# Fitting a minibinder to a strand and helix of glucosamine 6-phosphate N-acetyltransferase

An exposed β-strand beside a helix poses a double chemical problem: the strand's backbone needs precisely aligned hydrogen-bond partners, while the nearby hydrophobic side chains need covering without stranding their charged neighbours away from water. Here that site belongs to glucosamine 6-phosphate N-acetyltransferase from Schizosaccharomyces pombe, and the binder has 79 residues.

Target sequence: MKKDFHSTYYIIVVEDLESHHVIGTATLFLERKFLRGKGICGHIEEVIVHPDHQRKAIGKLMVLTLIKLAFSLNSYKVILDCSDSNVGFYEKCGLSRAGIEMKKYASHSII

Starting binder: MSRYEAEKLGYTVVSIRIIDDDLLEDLEAVERALEEVRSRPDPRRVIVKLEIVSSSGEVVAVKIFPPGYTLEEVLEAFR

This is the structural model for those sequences.
């Protein structure tokens, strides 16, 4: 389990070089889909910018970098899930609305 | 994580410094870095570092860790 996580998992970090603090992180997970030759789907997860550095350029830079990385690694698409309040941000990063996230928690019925 | 720390672990650091943080120029630098990663003998052992100086003087480093890193190695990059 952990070995597979490390094998398909890219971590991006933004560090402020004056303070040496991490001010942004995000991850890219490559899902290998072999049904009908679909190849690789990239998943962007856990995009976080430190509250004191919440400048849209840092977040956009991280997201766009991971998109380019995913395509350079032969992903045919990149997807993510976000809150309604973040849709505009990701649209500015070039992503399009596609579908609605559906969830089921352990011990919880779908509403 | 410094270049020497990464090389001590057997990784190659591709480093590019960007002055003037126009987002389009930043993305072009990312593309150049990714092209260099693919040309390396072992792309899975390459760490990309982009040093960006904003017009306001803020300097940041963007680091991309390839697959094959252990959790411990990733955590040590920030110590």
């Amino acid at each position: 389990m952990k070995k597979d996580f490390h094998s398909t998992y890219y971590i991006i970090v933004v560090e402020d070089l004056e303070s040496h603090h991490v001010i942004g992180t995000a991850t890219l997970f490559l899902e290998r889909k072999f049904l009908r030759g679909k190849g690789i789907c990239g998943h962007i997860e856990e995009v976080i910018v430190h509250p004191d550095h919440q400048r849209k350029a840092i977040g956009k830079l991280m997201v766009l970098t991971l998109i380019k990385l995913a395509f350079s690694l032969n992903s045919y698409k990149v997807i993510l899930d976000c809150s309604d309040s973040n849709v505009g941000f990701y649209e500015k990063c070039g992503l399009s609305r596609a579908g609605i996230e559906m969830k089921k928690y352990a011990s919880h019925s779908i509403i | 994580m410094s270049r020497y720390e990464a090389e001590k672990l057997g990784y190659t650091v591709v480093s590019i410094r960007i002055i003037d943080d126009d987002l389009l120029e930043d993305l072009e630098a990312v593309e150049r870095a990714l092209e260099e990663v693919r040309s390396r003998p072992d792309p899975r052992r390459v760490i990309v570092k982009l040093e960006i100086v904003s017009s306001s003087g803020e300097v940041v480093a963007v680091k991309i860790f390839p697959p094959g890193y252990t959790l411990e190695e990733v955590l040590e990059a920030f110590r």

The binder's third strand pairs with the target strand around Ile11 to Glu15, while its second helix and a loop meet the target helix around Lys60 to Leu69. A script picks the substitutions, and each candidate is compared with the baseline, the best design so far. All structures and outcomes are computed, with no experiment to confirm them.

## I64V

Binder Ile64, in the pairing strand, rests against target Ile12. Carrying I64V, the binder is predicted to attach less firmly. The candidate cannot be placed reliably, so it is only an inference that the missing methyl group leaves a gap. Ile64 stays.

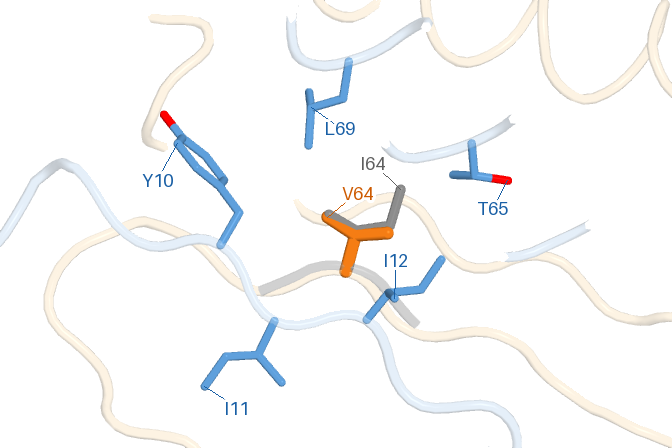
I64V with target Ile12, Thr65 and Leu69, showing the old side chain in gray, the new one in orange and target residues in blue. These views use one predicted model apiece and draw its polar contacts as dashes; the text follows the consensus of the predictions, so the two can differ.

## M1P

Binder Met1 sits at the chain's tip and makes no lasting target contact. The predicted binding call for M1P is essentially no change. Proline makes no contact either, which probably explains the indifference, and the baseline keeps methionine.

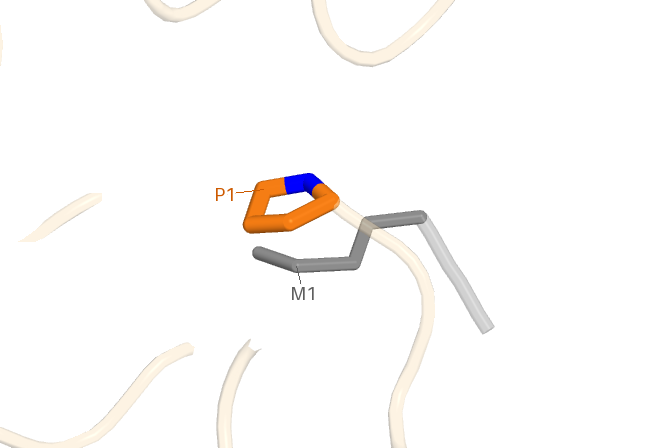
M1P, with no target residue near enough to draw.

## L71N

Leu71, in the binder's third helix, has no regular partner on the target at this stage. When L71N is introduced into the baseline, modelled binding holds steady. Asparagine also finds no partner, and a new contact between binder Arg38 and target Ser72 brings no evident benefit. The substitution is not kept.

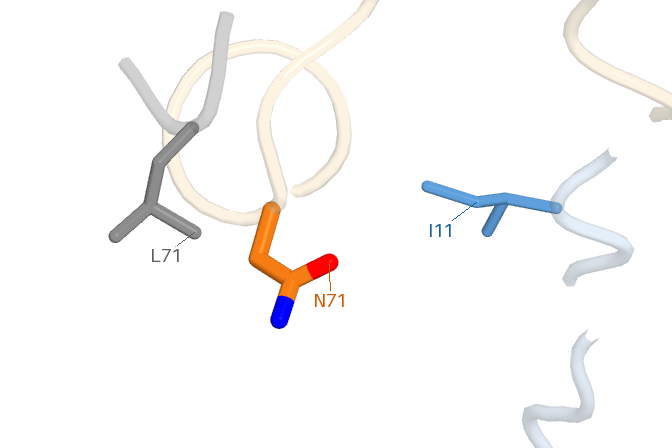
L71N near target Ile11, with the old binder laid onto the new pose.

## V62T+Y69H

Binder Val62 points from the pairing strand toward target Ile12 and Leu61, while loop residue Tyr69 is off the interface. This candidate's predicted grip is far looser than before, and it is dropped. No dependable bound structure emerges. Threonine resembles valine in shape but would put a hydroxyl among hydrocarbons, a plausible penalty, although Y69H could contribute.

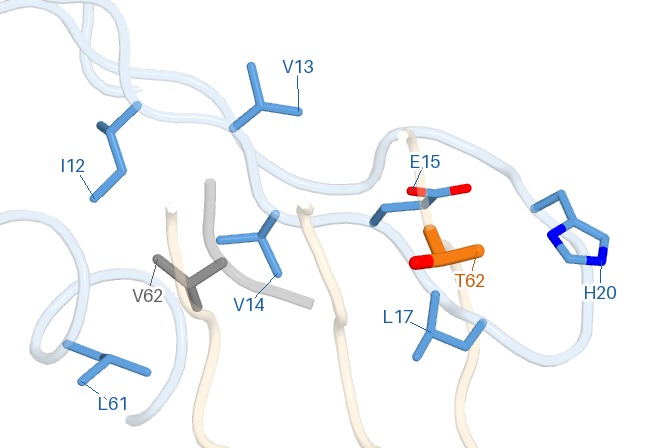
V62T laid onto the earlier pose, with target Ile12, Val14 and Leu61 among the residues drawn.

## K63Y

Binder Lys63 pairs its backbone with target Val13 and forms a salt bridge with target Glu15. Carrying K63Y, the binder is expected to attach far more firmly, and this becomes the baseline.

Tyr63 keeps the backbone bond, and it both hydrogen-bonds to Glu15 and lies against it. Binder Leu27 also picks up target Thr65. The likely advantage is that a rigid ring covers more surface than a flexible lysine while still offering a polar partner. Exposed salt bridges are often worth little, because water already solvates both charges well.

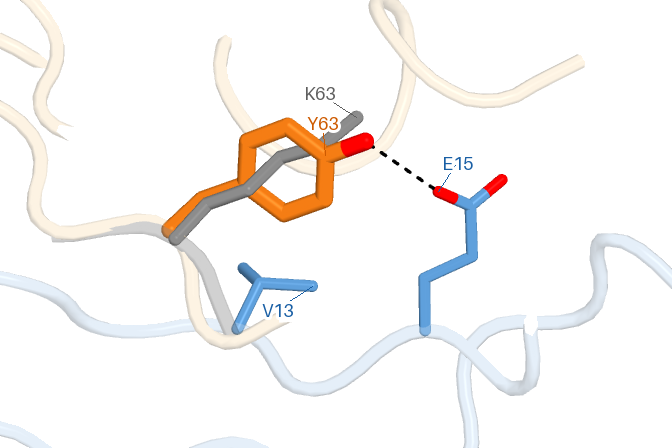
K63Y with target Val13 and Glu15.

## L27M+L71V+F78A

In this baseline, binder loop residue Leu27 touches target Leu64, Thr65 and Lys68. From the binder's third helix, Leu71 now reaches target Ile11 and Thr25, and Phe78 covers target Val13, Glu15 and Val22. The computed binding call is a loss, so the baseline stands.

Met27 keeps leucine's partners, but Val71 only grazes Ile11, and Ala78 only brushes Val13 and Val22. Binder Val30 also loses target Lys68. Thinner cover over the target strand seems the likeliest cause, though no substitution is isolated.

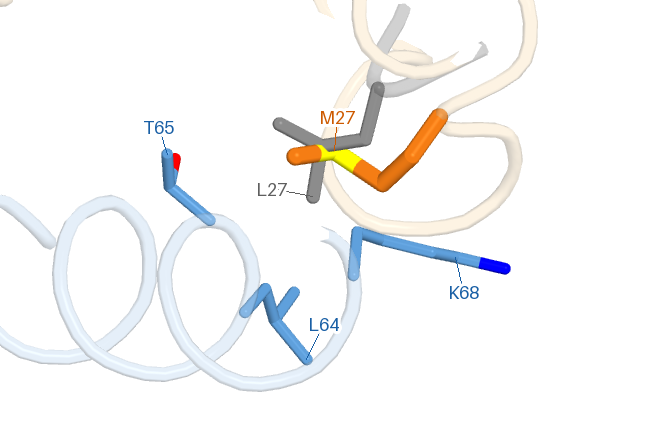
L27M with target Leu64, Thr65 and Lys68.

## L27M+E31V+L34V

All three binder positions face the target helix: Leu27 meets Leu64, Thr65 and Lys68, Glu31 forms a salt bridge with Lys68, and Leu34 touches Leu69. When these substitutions enter the baseline, predicted binding declines sharply, and they are discarded.

The binder shifts, and none of the new residues holds a target contact. Valine cannot replace the charge, and its β-branching may also unsettle the binder's second helix.

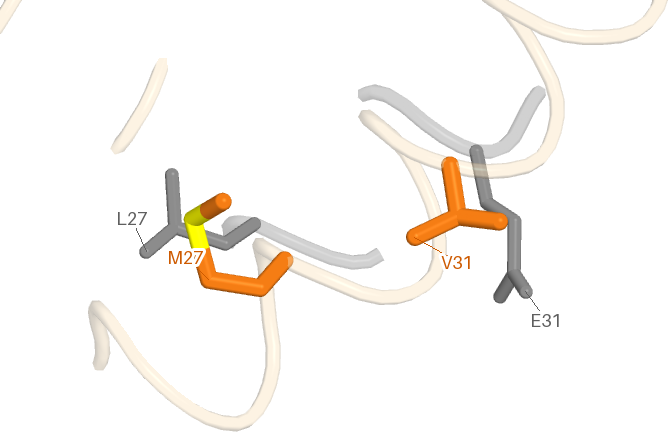
L27M and E31V, with the old binder laid onto the new pose and no target residue close enough to draw.

## R38F+E58R

Binder Arg38, in the second helix, just brushes target Ser72, and Glu58, in the third strand, has no persistent contact in this baseline. The candidate's modelled grip is tighter than before, and both substitutions carry forward.

Phe38 lies against target Lys68, Leu69 and Ser72, and Arg58 against target Leu17. The binder repositions: its Leu27 trades target Thr65 for Leu61, its Leu34 trades Leu69 for Thr65, and its Pro43 reaches Leu73. A ring plausibly suits this partly hydrophobic surface better than a positive charge beside Lys68, but the credit belongs to the pair.

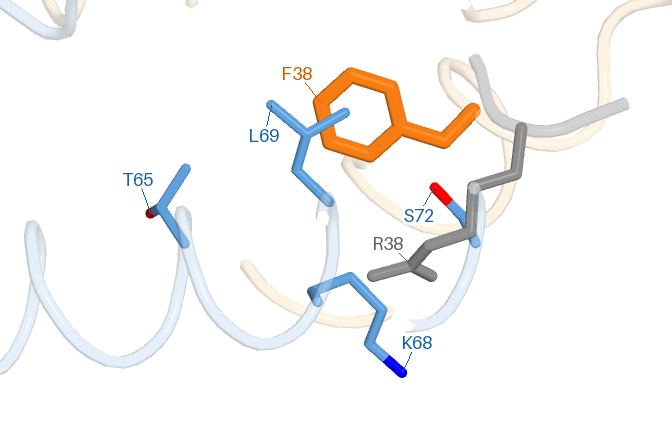
R38F with target Thr65, Lys68, Leu69 and Ser72, the old binder laid onto the new pose.

## L27T+I64V

Binder Leu27 now contacts target Lys60, Leu61 and Leu64, while binder Ile64 spans target Ile12 and Thr65. Carrying L27T+I64V, the binder is predicted to attach less firmly, so neither is kept.

Thr27 loses Leu61, and Val64 loses Thr65. Other contacts rearrange, including a restored salt bridge from binder Glu31 to target Lys68, but apparently they cannot make up for the shorter side chains.

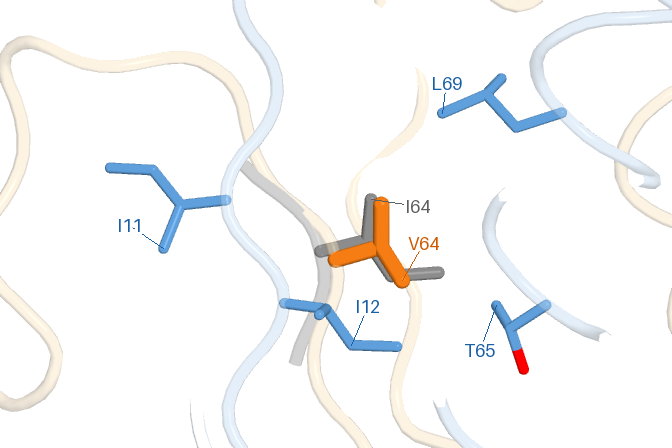
I64V with target Ile11, Ile12, Thr65 and Leu69.

## E35W+P43L+P67W

Binder helix residue Glu35 grazes target Lys68, and the loop prolines Pro43 and Pro67 touch target Leu73 and Tyr9 respectively. The predicted binding call is a gain, and all three substitutions join the baseline.

Trp35 has no stable partner, and Leu43 stays on Leu73. Trp67 contacts target Tyr9 and Ile11 and makes a backbone hydrogen bond with Tyr9, while binder Arg44 loses its bond to target Tyr10. Replacing proline frees the backbone and supplies an amide hydrogen, so extended strand pairing is an attractive explanation, though P67W is not tested alone.

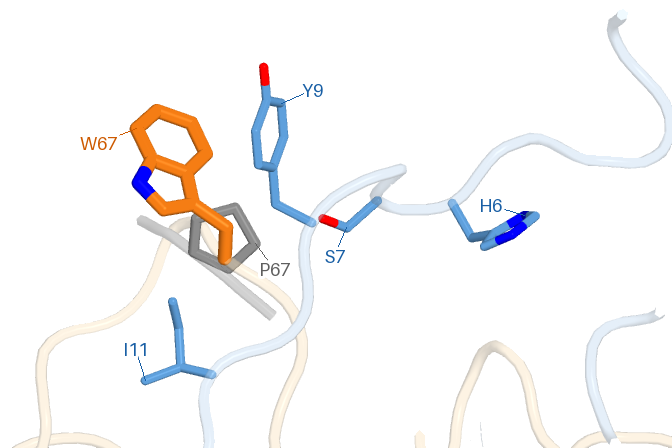
P67W with target His6, Ser7, Tyr9 and Ile11.

## L23F+E51D+L71S

Binder loop residue Leu23 is now off the interface, Glu51 in the second strand leans on target Leu17, and Leu71 skims target Val13 and Val22. With these substitutions in the baseline, computed binding declines steeply, and they are rejected.

Phe23 and Ser71 hold no target contact, and the shorter Asp51 scarcely reaches Leu17. These modest changes hardly explain so large a drop, and the binder's own packing may be suffering.

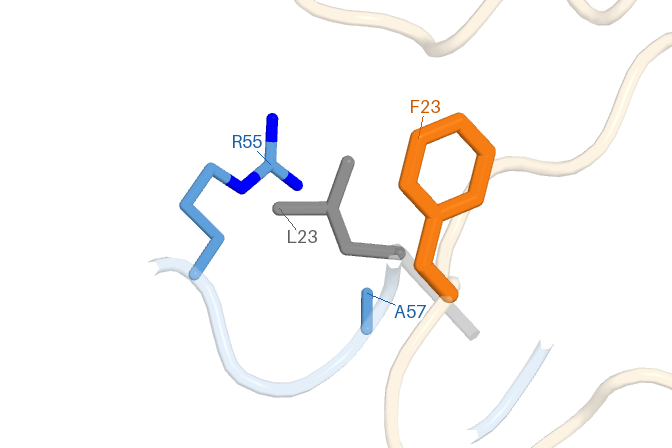
L23F with target Arg55 and Ala57, the old binder laid onto the new pose.

## E25V+L34V+F65V

Binder Glu25 has no target partner, and Leu34 touches target Thr65. Binder Phe65 pairs its backbone with target Ile11 and covers Ile11 and Val13. The candidate's expected grip is far looser than before, leaving the baseline unchanged.

Val25 remains unengaged, and Val34 moves to target Lys68 and Leu69. Val65 keeps the backbone bond but loses Val13, and neighbouring Ile64 loses target Ile12. This suggests that backbone pairing needs side-chain cover too, although the other substitutions may share the blame.

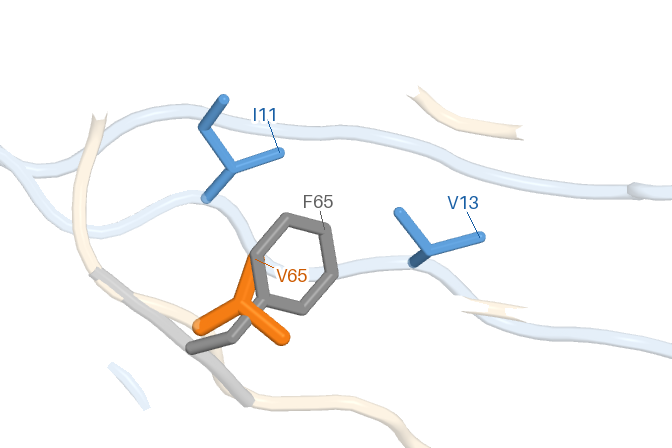
F65V with target Ile11 and Val13.

## R3N

Arg3, in the binder's first helix, makes no sustained target contact. Carrying R3N, the binder is predicted to attach far less firmly, so arginine stays.

Asn3 makes no contact either, yet binder Leu27 loses target Leu61 and binder Leu43 loses target Leu73. Local contacts do not explain this. Asparagine is a poor helix former, so an indirect effect through the fold is possible.

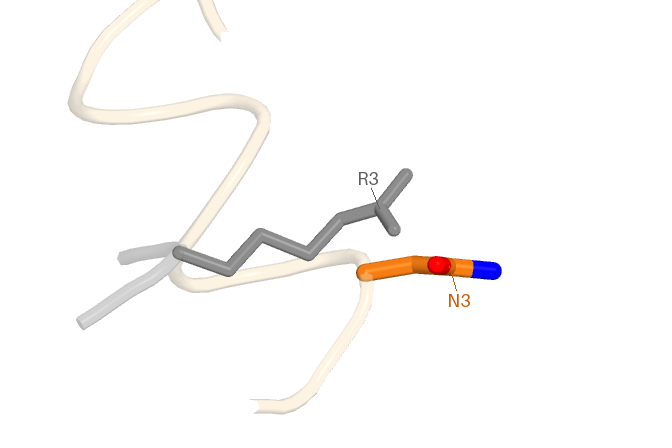
R3N, with the old binder laid onto the new pose and no target residue within drawing range.

## V53L+W67P

Binder Val53, in the second strand, does not engage the target, whereas Trp67 bonds to the backbone of target Tyr9 and covers Tyr9 and Ile11. The modelled binding call is a large loss, and the candidate is set aside.

Its placement is too uncertain to read contacts from. Proline presumably undoes tryptophan's interactions, but earlier baselines dock with Pro67, so crowding by Leu53 may matter too.

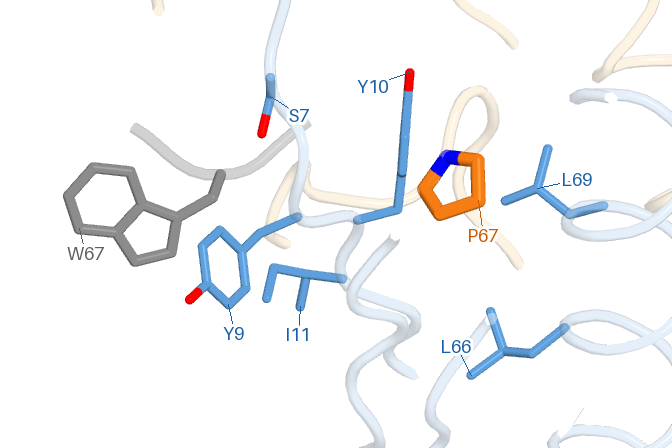
W67P laid onto the earlier pose, with target Tyr9, Tyr10 and Ile11 among the residues drawn.

## S54F+I64V

Binder Ser54, in the second strand, has no target partner, and Ile64 bridges target Ile12 and Thr65. When S54F+I64V is introduced, predicted binding declines, and the baseline is retained.

Phe54 reaches target Gln54, while binder Arg58 gains a hydrogen bond to Gln54 and salt bridges to target Asp16 and Asp52. Val64, however, again loses Thr65. Since I64V also fares worse alone, the added peripheral contacts probably fail to repay poorer central packing.

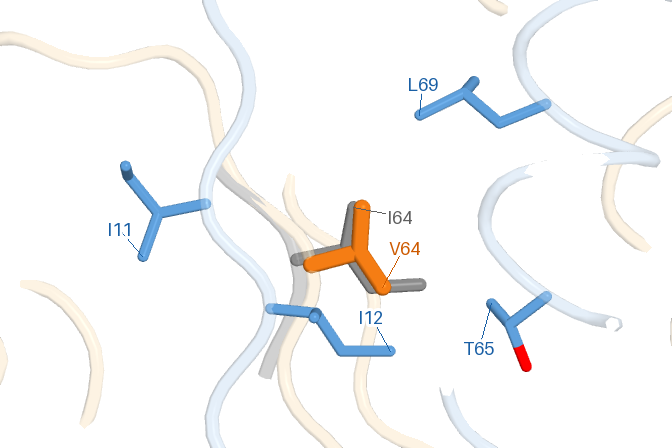
I64V beside target Ile11, Ile12, Thr65 and Leu69.

## E31Q+F38L

Binder Glu31 lightly touches target Leu64 and Lys68, and Phe38 covers target Lys68, Leu69 and Ser72. This candidate's computed grip is far looser than before, and it is not adopted.

Gln31 hydrogen-bonds to Lys68, and Leu38 contacts Leu69 and Leu73. The binder shifts, gaining some contact with the target strand but pulling its Leu27 off target Leu61 and its Leu43 off Leu73. Losing the broad ring, the negative charge or both may unseat it from the helix.

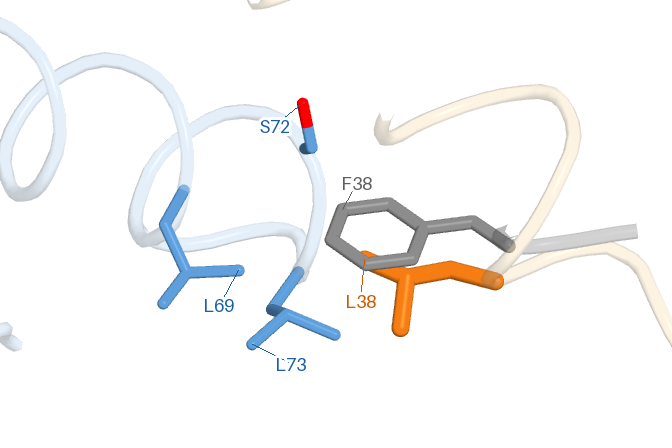
F38L with target Leu69, Ser72 and Leu73, the old binder laid onto the new pose.

## The best design and what the predictions favor

The best design carries E35W+R38F+P43L+E58R+K63Y+P67W. It is predicted to bind far better than the start, with a confidently modelled interface.

Final binder: MSRYEAEKLGYTVVSIRIIDDDLLEDLEAVERALWEVFSRPDLRRVIVKLEIVSSSGRVVAVYIFPWGYTLEEVLEAFR

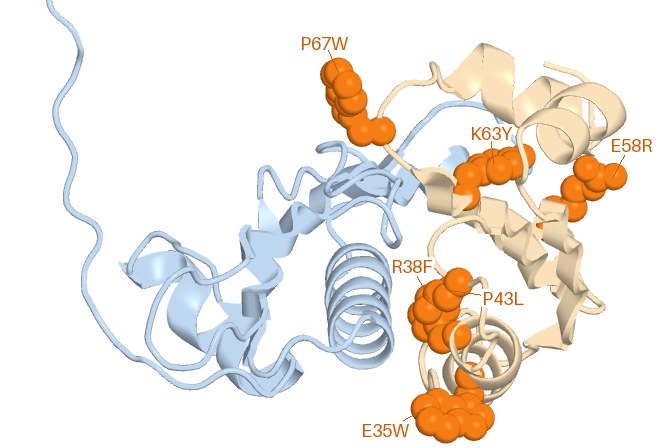
The final complex, with the target pale blue, the binder pale orange and side chains that differ from the start as orange spheres.

The predictions favor a continuous backbone pairing, from binder positions 59, 61, 63, 65 and 67 to target Leu17, Glu15, Val13, Ile11 and Tyr9 respectively. Along it, they favor aromatics at 63, 65 and 67, with the clearest evidence for tyrosine at 63 beside target Glu15. On the strand's other face, they favor nonpolar Val62 and the full length of Ile64, between the target's strand and helix.

Against the target helix, the preferred design uses substantial hydrophobic side chains: binder Leu27, Leu34, Phe38 and Leu43. Its long Glu51 and Arg58 side chains lie against target Leu17. Support for these positions comes from combined substitutions, so it is less specific.

The predictions argue against shrinking these side chains, putting polar groups into the hydrophobic centre, or trading central packing for peripheral salt bridges. They also favor keeping binder Arg3, a reminder that a residue away from the interface is not necessarily free to change.